The target is a phage tail protein from Eubacteriales, possibly a single domain of it.

Target sequence: MIETLEFIREQMEILEIPYEFMAWSSDVKYPYFVAEISEIEPTTEDGLEEKKIIITGFTRDNWMELIEVQEKIKKAFPSIGGKTAVLDDGSGIAVFYDTALPIPTGEAELKKIEIYLTIKLWKVE

Starting binder: SLRALARRFRRLLREAKTEEEFKAAARRIGDIARDELRKEGEDPAYRVFTDFRRRVAFVRQTKRGYIISVNNAFVITKGKDGKKEVVTVPADQ

Folding the sequences together gives this model.
Amino acid sequence: MIETLEFIREQMEILEIPYEFMAWSSDVKYPYFVAEISEIEPTTEDGLEEKKIIITGFTRDNWMELIEVQEKIKKAFPSIGGKTAVLDDGSGIAVFYDTALPIPTGEAELKKIEIYLTIKLWKVE
Amino acid sequence: SLRALARRFRRLLREAKTEEEFKAAARRIGDIARDELRKEGEDPAYRVFTDFRRRVAFVRQTKRGYIISVNNAFVITKGKDGKKEVVTVPADQ
Repeated sequence: MIETLEFIREQMEILEIPYEFMAWSSDVKYPYFVAEISEIEPTTEDGLEEKKIIITGFTRDNWMELIEVQEKIKKAFPSIGGKTAVLDDGSGIAVFYDTALPIPTGEAELKKIEIYLTIKLWKVE
Repeated sequence: SLRALARRFRRLLREAKTEEEFKAAARRIGDIARDELRKEGEDPAYRVFTDFRRRVAFVRQTKRGYIISVNNAFVITKGKDGKKEVVTVPADQ
């Protein structure tokens, strides 16, 4: 779990995306992106786990700020083949882009996008 | 070489046209890797996971990890001082 979250954080850092997991700073600067883990049913045999992560982006400027980040994420985590790695504990990870949805916020200035990724994790144990 | 093995593994996965062929390719990758380790005096078991729709295969032995995908193929082996060595072969090579 922790190594999976750290892997995603590191990828966002490489992409230069303002990103936090499940927490927002009190000093919010737009655009910013926050992730949450969606409910998952793990594959039980061979230690394979599947998770979904939703990365939500916000801006009060133009949509391009969010679309540029969506494009970066889509390229970094291809839907086919994905971004694959072996984590420090020997676990195998693959991360895949699924889709992105612009979400109405009820405020004309505040723009919101939800970006969906699938994570497959094959644990050592 | 590790790069040559990685390219061979990627080709085996890419040539598979069905889910059954993809699973068989991943199993063959495991057998090839096991044969290489037998030359070094080891005979590790290996385990296979595949996802044909996502075109990813995980082939892992008890002492080393191999991760193969159609976008990136790489072979991981334990280094001299216990550190992992990761080799990435771009799709166009």

All structures and effects on binding described here are computed predictions, not measurements.

## Variant 1

With glutamine in place of the binder's Val48 and glycine in place of its Asn72, would it hold the target more firmly? No, far less firmly, by prediction. Val48 only grazes target Trp122, and Asn72 grazes target Gly82 and Thr84. The variant cannot be placed reliably, and such faint contacts do not explain why. The starting binder remains the working design.

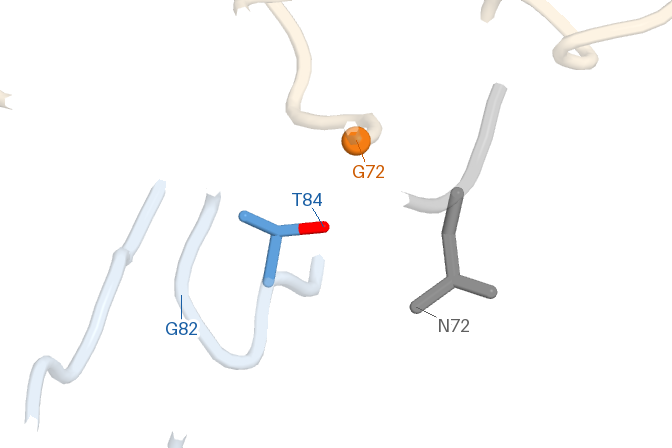
Glycine in place of Asn72 near target Gly82 and Thr84, with the old side chain gray, the new orange and the target's residues blue. Only one of the repeated predictions is pictured each time, with dashes for its possible hydrogen bonds; the text goes by what most predictions agree on, which may be fewer bonds.

## Variant 2

Does proline in place of Arg47, with valine in place of Arg55, improve or worsen predicted binding? It worsens it greatly, leaving no dependable pose. Arg47 forms a salt bridge with target Asp46 and rests on target Trp122, while Arg55 lies against target Ile80. Proline cannot keep that bridge and may distort the first strand, though either edit could be responsible.

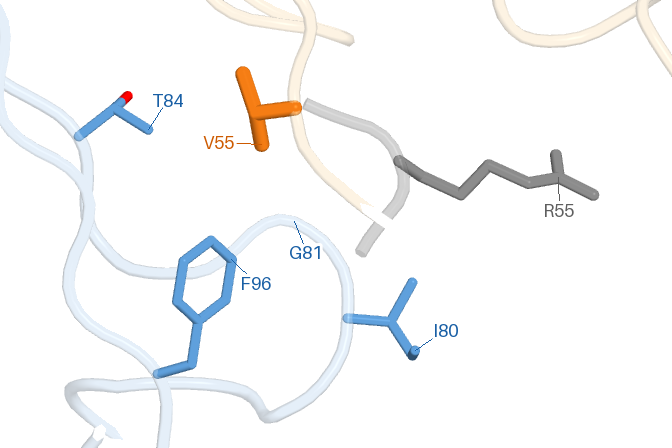
Valine in place of Arg55, overlaid on the earlier pose near target Ile80 and Gly81.

## Variant 3

What is the expected affinity change with histidine in place of Arg54 and asparagine in place of Arg60? None to speak of, so the working design stands. His54 keeps the backbone hydrogen bond to target Gly81 and the packing on target Phe96, but loses the salt bridge to target Asp98 and hydrogen bonds to target Ser79 and Thr118. Asn60 gives up a bond to target Lys123 and lies against target Trp122 and Val124. The retained and new packing may compensate.

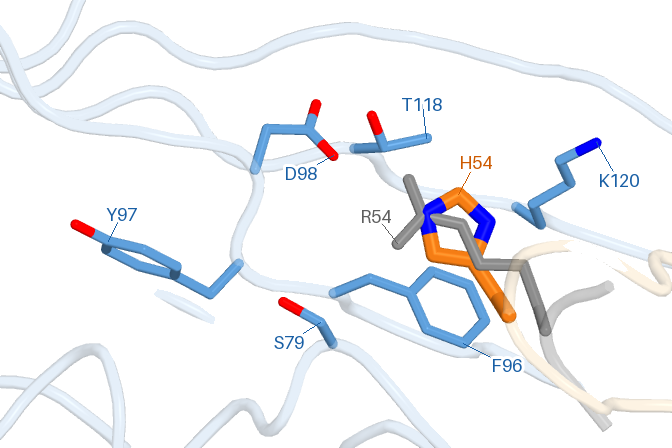
Histidine in place of Arg54, with target Ser79, Phe96, Asp98 and Thr118.

## Variant 4

Would phenylalanine in place of Arg47 and tyrosine in place of Arg55 tighten the predicted hold? No, they loosen it drastically, and the binder finds no convincing position. Rings might cover target Trp122 and Ile80, but cannot form a salt bridge with target Asp46. As in variant 2, both arginines go together, so their roles cannot be separated.

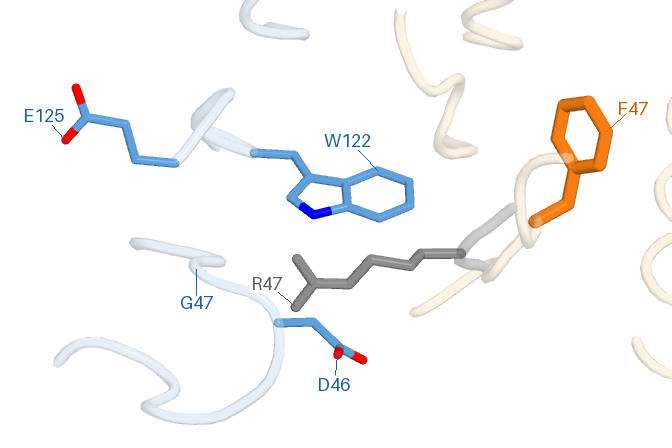
Phenylalanine in place of Arg47, overlaid on the earlier pose near target Asp46 and Trp122.

## Variant 5

Is modelled binding helped or harmed by isoleucine in place of Val56 and glutamine in place of Phe74? Neither; it looks neutral, and the edits are not kept. Ile56 meets target Phe96 as valine does. Gln74 loses the ring's contact with target Ala85, but stays against target Thr84 and adds a hydrogen bond to it, apparently an even trade.

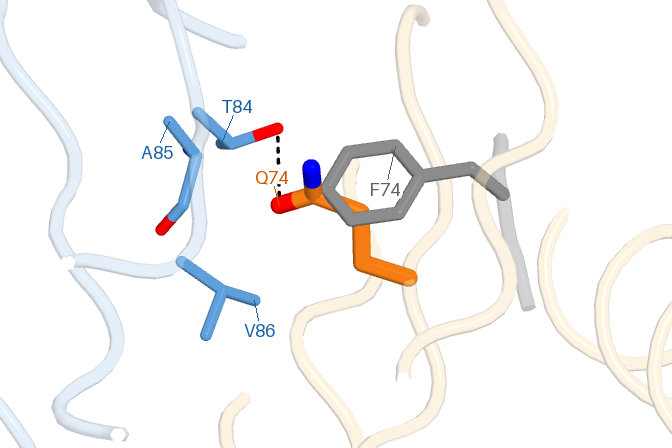
Glutamine in place of Phe74, beside target Thr84 and Ala85.

## Variant 6

How should affinity change with arginine in place of Val56 and histidine in place of Ser69? A large decrease is predicted, with no trustworthy pose. Val56 sits on target Phe96 and Ser69 on target Gly81. A long, charged side chain may fit poorly where valine and isoleucine serve, and histidine may crowd the target's loop.

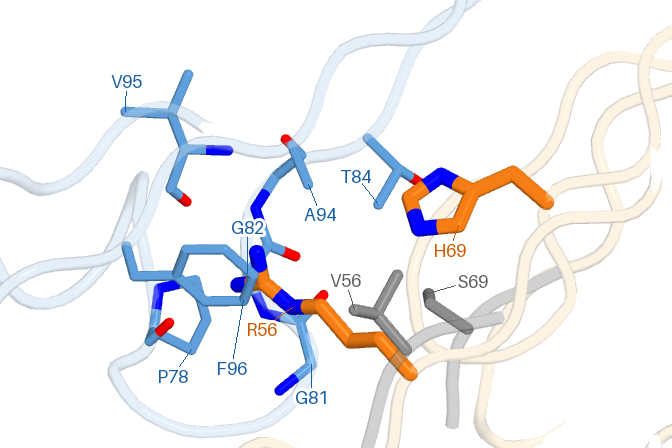
Arginine in place of Val56 and histidine in place of Ser69, overlaid on the earlier pose near target Gly81 and Phe96.

## Variant 7

Given isoleucine in place of Glu36 and tyrosine in place of Phe49, would the binder grip more firmly? No, about as firmly as before in the prediction, so neither is adopted. Helix position 36 has no lasting target contact either way. Tyr49 keeps the ring's packing on target Leu48 and Trp122, and also touches and hydrogen-bonds to target Lys120. Lost contacts with target Ile80, Gly81 and Thr84 may offset this.

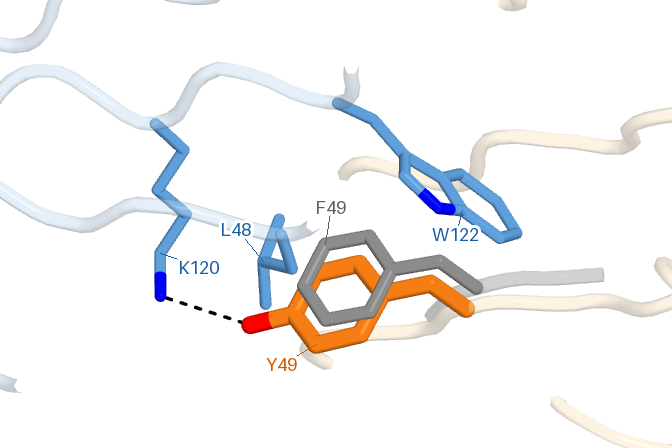
Tyrosine in place of Phe49, among target Leu48, Lys120 and Trp122.

## Variant 8

Does methionine in place of Gln61, with phenylalanine in place of Tyr66, improve or worsen predicted binding? It improves it, and this becomes the working design. Neither position touches the target consistently, before or after, so contacts offer no explanation. The less polar side chains might act through the binder's second and third strands, where they sit.

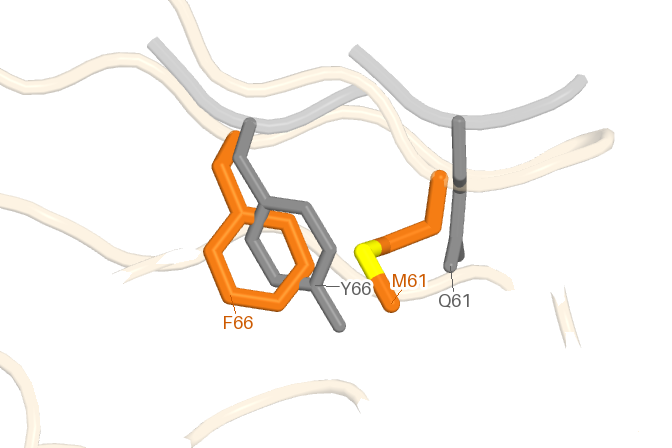
Methionine in place of Gln61 and phenylalanine in place of Tyr66, with no target residue close enough to draw.

## Variant 9

What is the expected affinity change with asparagine in place of Arg54 and tyrosine in place of Phe74? A decrease, so both are dropped. Asn54 still bonds to the backbone of target Ser79 and Gly81 and touches target Phe96, but no longer engages target Asp98 or Thr118. Where Phe74 now only brushes target Thr84, tyrosine bonds to its backbone and packs against it and target Ala85. Binder Asn71 leaves target Gly81. Since histidine also lacks the Asp98 bridge, that loss is probably not the whole explanation.

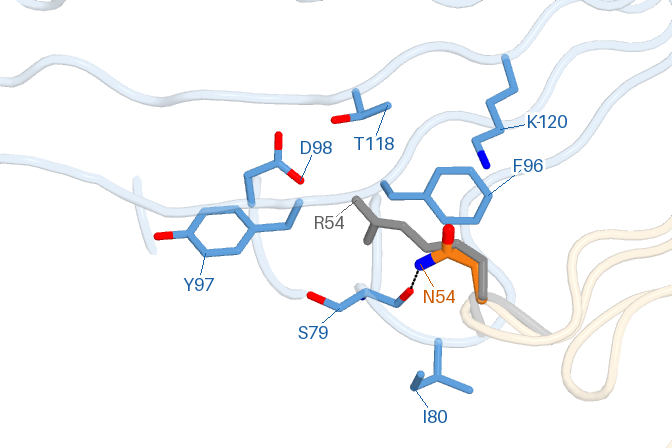
Asparagine in place of Arg54, with target Ser79, Phe96, Asp98 and Thr118.

## Variant 10

Would tyrosine in place of Val48 and glycine in place of Asp51 give a firmer predicted hold? No, a much weaker one, without a reliable pose. Val48 has no stable target contact, but Asp51 forms a salt bridge with target Lys120. Glycine removes that charge and may loosen the strand. Val48 also changes in variant 1, however, so it may matter to the fold.

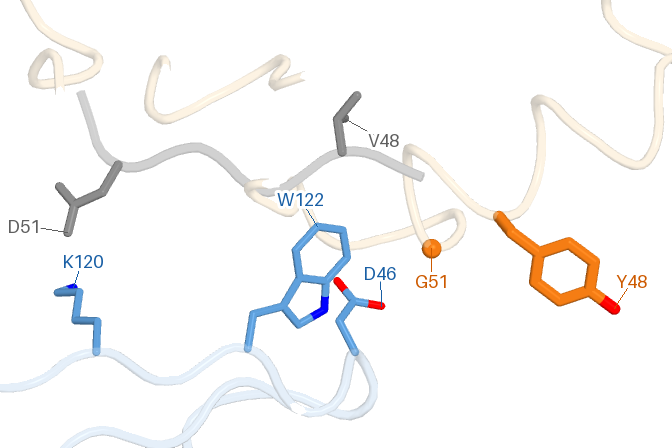
Glycine in place of Asp51 and tyrosine in place of Val48, overlaid on the earlier pose near target Lys120 and Trp122.

## Variant 11

Is modelled binding better or worse with glutamate in place of Lys23 and serine in place of Val70? Better, and both join the working design. Helix position 23 stays off the target. Unlike valine, Ser70 nestles against target Gly81 and hydrogen-bonds to its backbone. The binder shifts: its Phe49 gains target Lys120, Phe58 gains target Ala94 and Phe66 gains target Ser91, while Ile67 and Asn71 lose contacts. A small polar residue plausibly suits this exposed backbone, though serine is not tested alone.

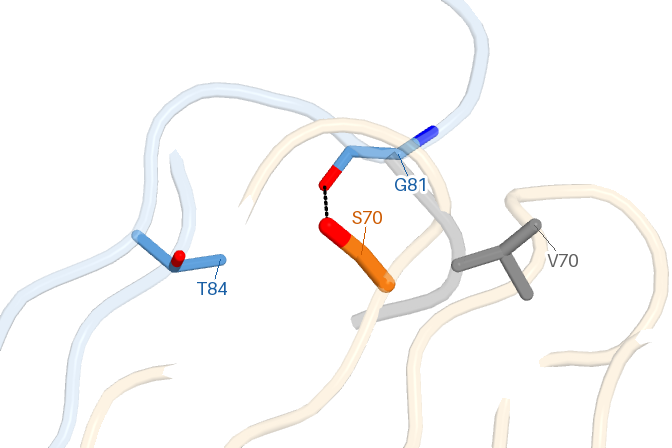
Serine in place of Val70, beside target Gly81 and Thr84.

## Variant 12

What happens to expected affinity with phenylalanine in place of Arg54 and glutamate in place of Arg60? It falls sharply, and no credible pose emerges. Arg54 now bonds to the backbone of target Tyr97 as well as bridging to target Asp98. Arg60 bonds to the backbone of target Asp46 and Lys123 and forms a salt bridge with target Glu125. Phenylalanine offers no polar side chain, and glutamate is probably repelled by the acidic neighbors.

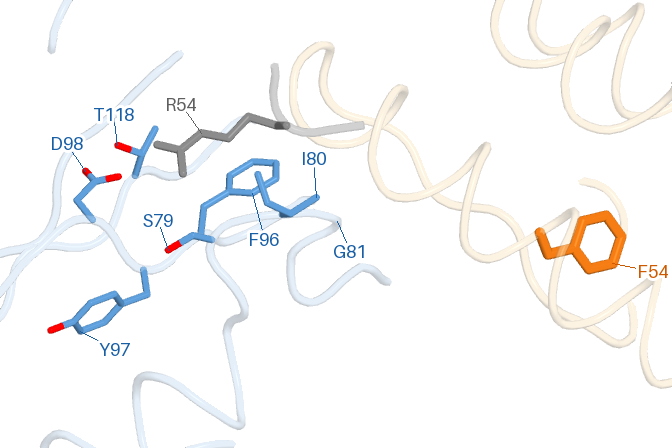
Phenylalanine in place of Arg54, overlaid on the earlier pose near target Phe96, Tyr97 and Asp98.

## Variant 13

With glutamine in place of Arg55 and alanine in place of Val75, would the binder hold on more firmly? No, it is predicted to hold less firmly, and the variant is set aside. Gln55 still lies on target Ile80, but Ala75 loses valine's packing on target Thr84 and Ala85, perhaps because it is too short. Binder Phe49 also leaves target Lys120.

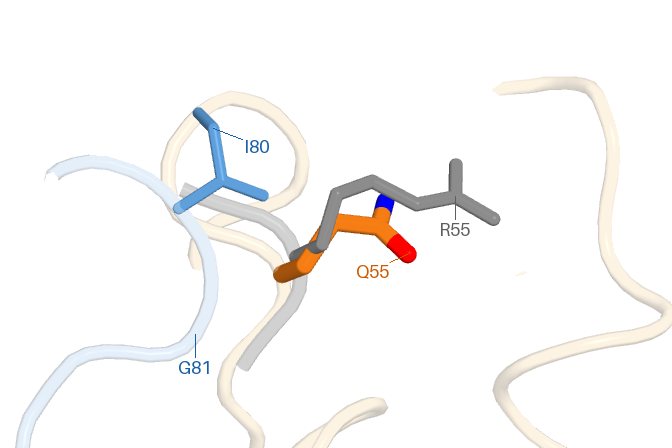
Glutamine in place of Arg55, next to target Ile80 and Gly81.

## Variant 14

Does valine in place of Met61, with serine in place of Thr62, help or hurt predicted binding? It hurts, so neither is kept. Position 61 remains clear of the target, while Ser62 loses threonine's hydrogen bond to target Glu125. Serine has a hydroxyl too, but may orient it less well in this loop. Binder Arg54, Arg60 and Phe66 also shed contacts, although Ile67 gains target Gly92.

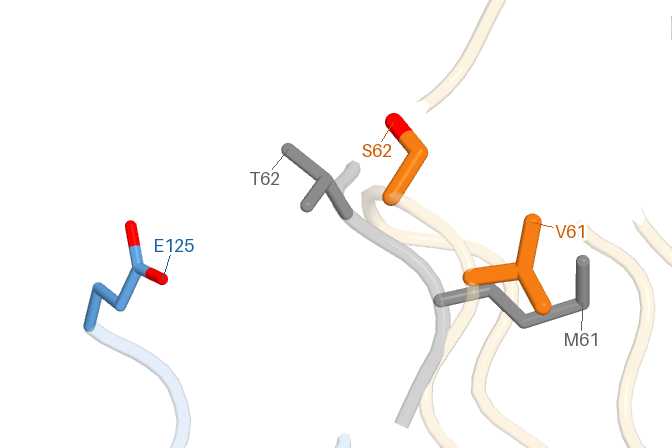
Serine in place of Thr62 and valine in place of Met61, with target Glu125.

## Variant 15

What affinity change is expected from leucine in place of Arg54 and leucine in place of the binder's Val86? A large decrease. Leu54 keeps its backbone bond to target Gly81 and packs on target Phe96 and Lys120, but loses the polar links to target Ser79, Tyr97 and Asp98. Leu86 loses valine's contact with the target's own Val86, and the pose moves. Hydrophobic packing at 54 seems a poor substitute, though both edits may contribute.

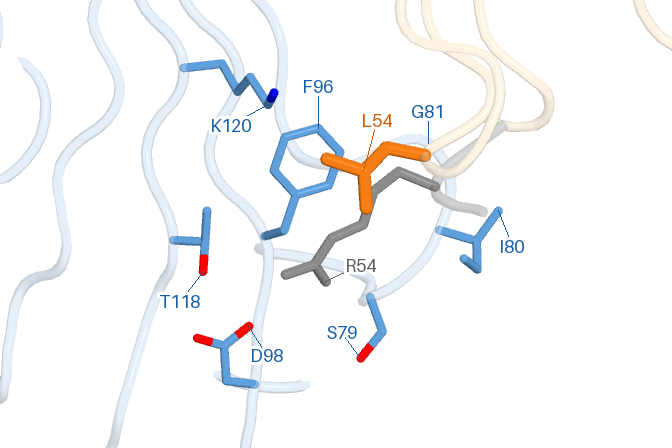
Leucine in place of Arg54, with target Gly81, Phe96, Asp98 and Lys120.

## Variant 16

Would phenylalanine in place of Val48 and lysine in place of Arg60 strengthen the predicted grip? No, they weaken it and are discarded. Position 48 only skims target Trp122 either way. Lys60 keeps target Trp122 and Lys123 but loses target Asp46 and Glu125, and the binder shifts, taking its Phe58 off target Ile93 and Ala94. Arginine's branched tip may span partners that lysine cannot.

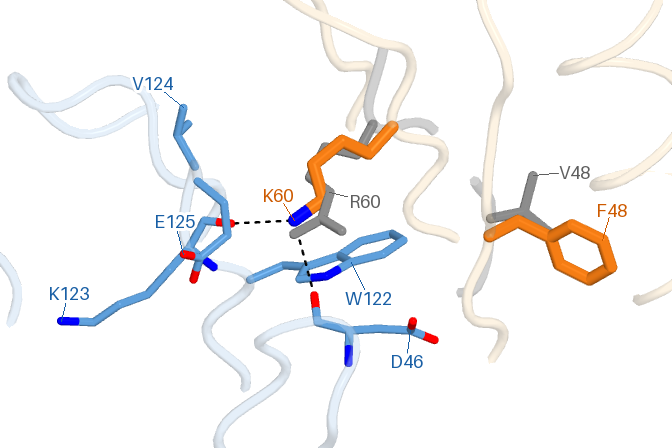
Lysine in place of Arg60 and phenylalanine in place of Val48, with target Asp46, Trp122, Lys123 and Glu125.

## Variant 17

Does modelled binding improve or worsen with lysine in place of Arg54 and leucine in place of Ala73? It worsens greatly. Lys54 retains target Gly81 and Phe96, yet despite its charge loses target Asp98, along with target Ser79 and Tyr97. Leu73 loses alanine's faint touch on target Thr84. The pose shifts, drawing binder Phe66 off target Ser91 and Gly92. Positive charge at 54 appears insufficient, although leucine could share the blame.

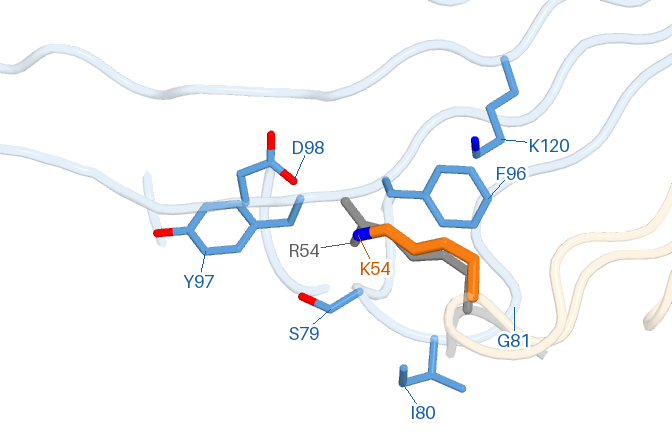
Lysine in place of Arg54, with target Ser79, Phe96, Tyr97 and Asp98.

## Variant 18

How is affinity expected to change with tryptophan in place of Phe66 and phenylalanine in place of Ser70? It decreases, and the working design stays. Phe66 now lies against target Ser91, Gly92, Trp122, Lys123 and Val124, while Ser70 bonds to target Gly81. Neither replacement keeps hold of the target as the binder repositions. Both may be too bulky, and Phe70 has no hydroxyl to offer.

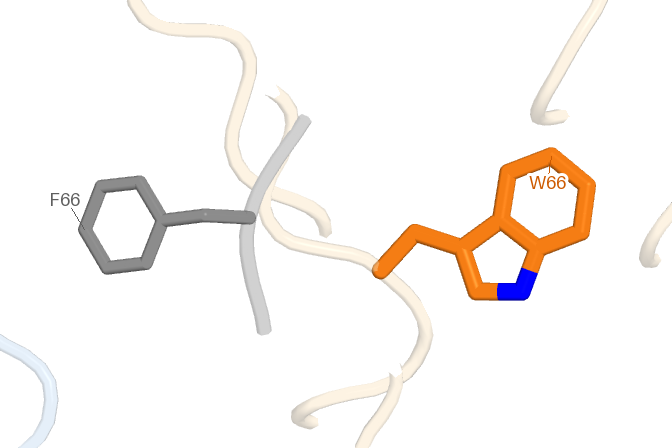
Tryptophan in place of Phe66, with the old binder overlaid on the new pose and no target residue close enough to draw.

## Variant 19

With glutamine in place of Arg60 and valine in place of Ile68, would the binder hold more firmly? No, less firmly by prediction, so both are rejected. Gln60 keeps only the bond to target Lys123, and the shorter Val68 loses target Thr84 and Gly92. In the shifted pose, binder Arg47 loses its salt bridge to target Asp46. Arg60 may matter more than in variant 3, when it did not yet reach target Glu125.

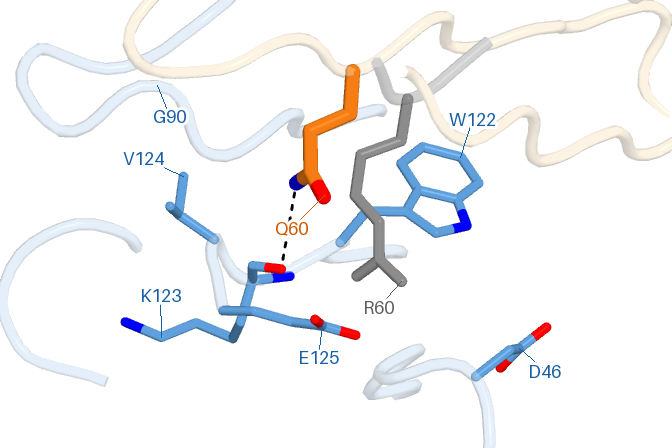
Glutamine in place of Arg60, with target Asp46, Trp122, Lys123 and Glu125.

## What the target wants

The best design is variant 11, which carries Glu23, Met61, Phe66 and Ser70. It is predicted to bind far better than the starting binder, with a confidently modelled interface.

Final binder: SLRALARRFRRLLREAKTEEEFEAAARRIGDIARDELRKEGEDPAYRVFTDFRRRVAFVRMTKRGFIISSNNAFVITKGKDGKKEVVTVPADQ

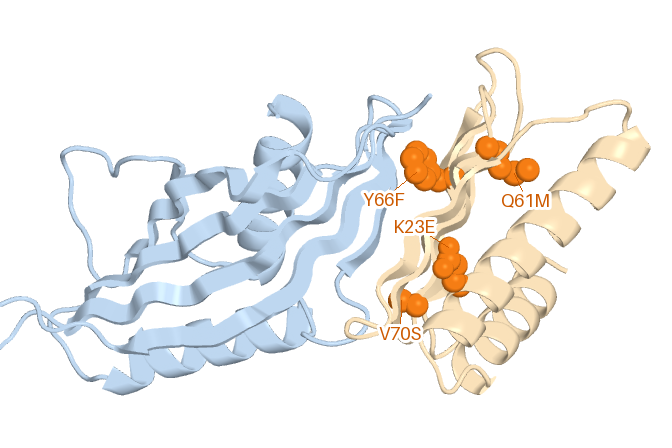
The final complex, with the target pale blue, the binder pale orange and side chains that differ from the start as orange spheres.

The predictions favor binder strands that cover the target's hydrophobic surface. Phe49, Phe58 and Phe66 surround target Trp122, Val56 meets target Phe96, and Arg55 lies along target Ile80. Ile68 and Val75 cover target Thr84, and binder Val86 meets target Val86. Tyrosine at 49 and isoleucine at 56 look tolerable in the starting design.

They also favor complementary charges: binder Arg47 for target Asp46, Asp51 for Lys120, Arg54 for Asp98 and Arg60 for Glu125. Small polar residues complete the interface, with binder Ser70 and Asn72 bonding to the backbone of the target's Ile80 to Gly82 loop, and Thr62 to target Glu125.

The predictions discourage removing these charges, swapping the arginines at 54 and 60 for lysine, adding bulk at 66 and 70, and shortening 68 or 75. Only the early pairing of His54 and Asn60 replaces those arginines without predicted cost. Because every variant pairs edits, each single-position preference remains an inference.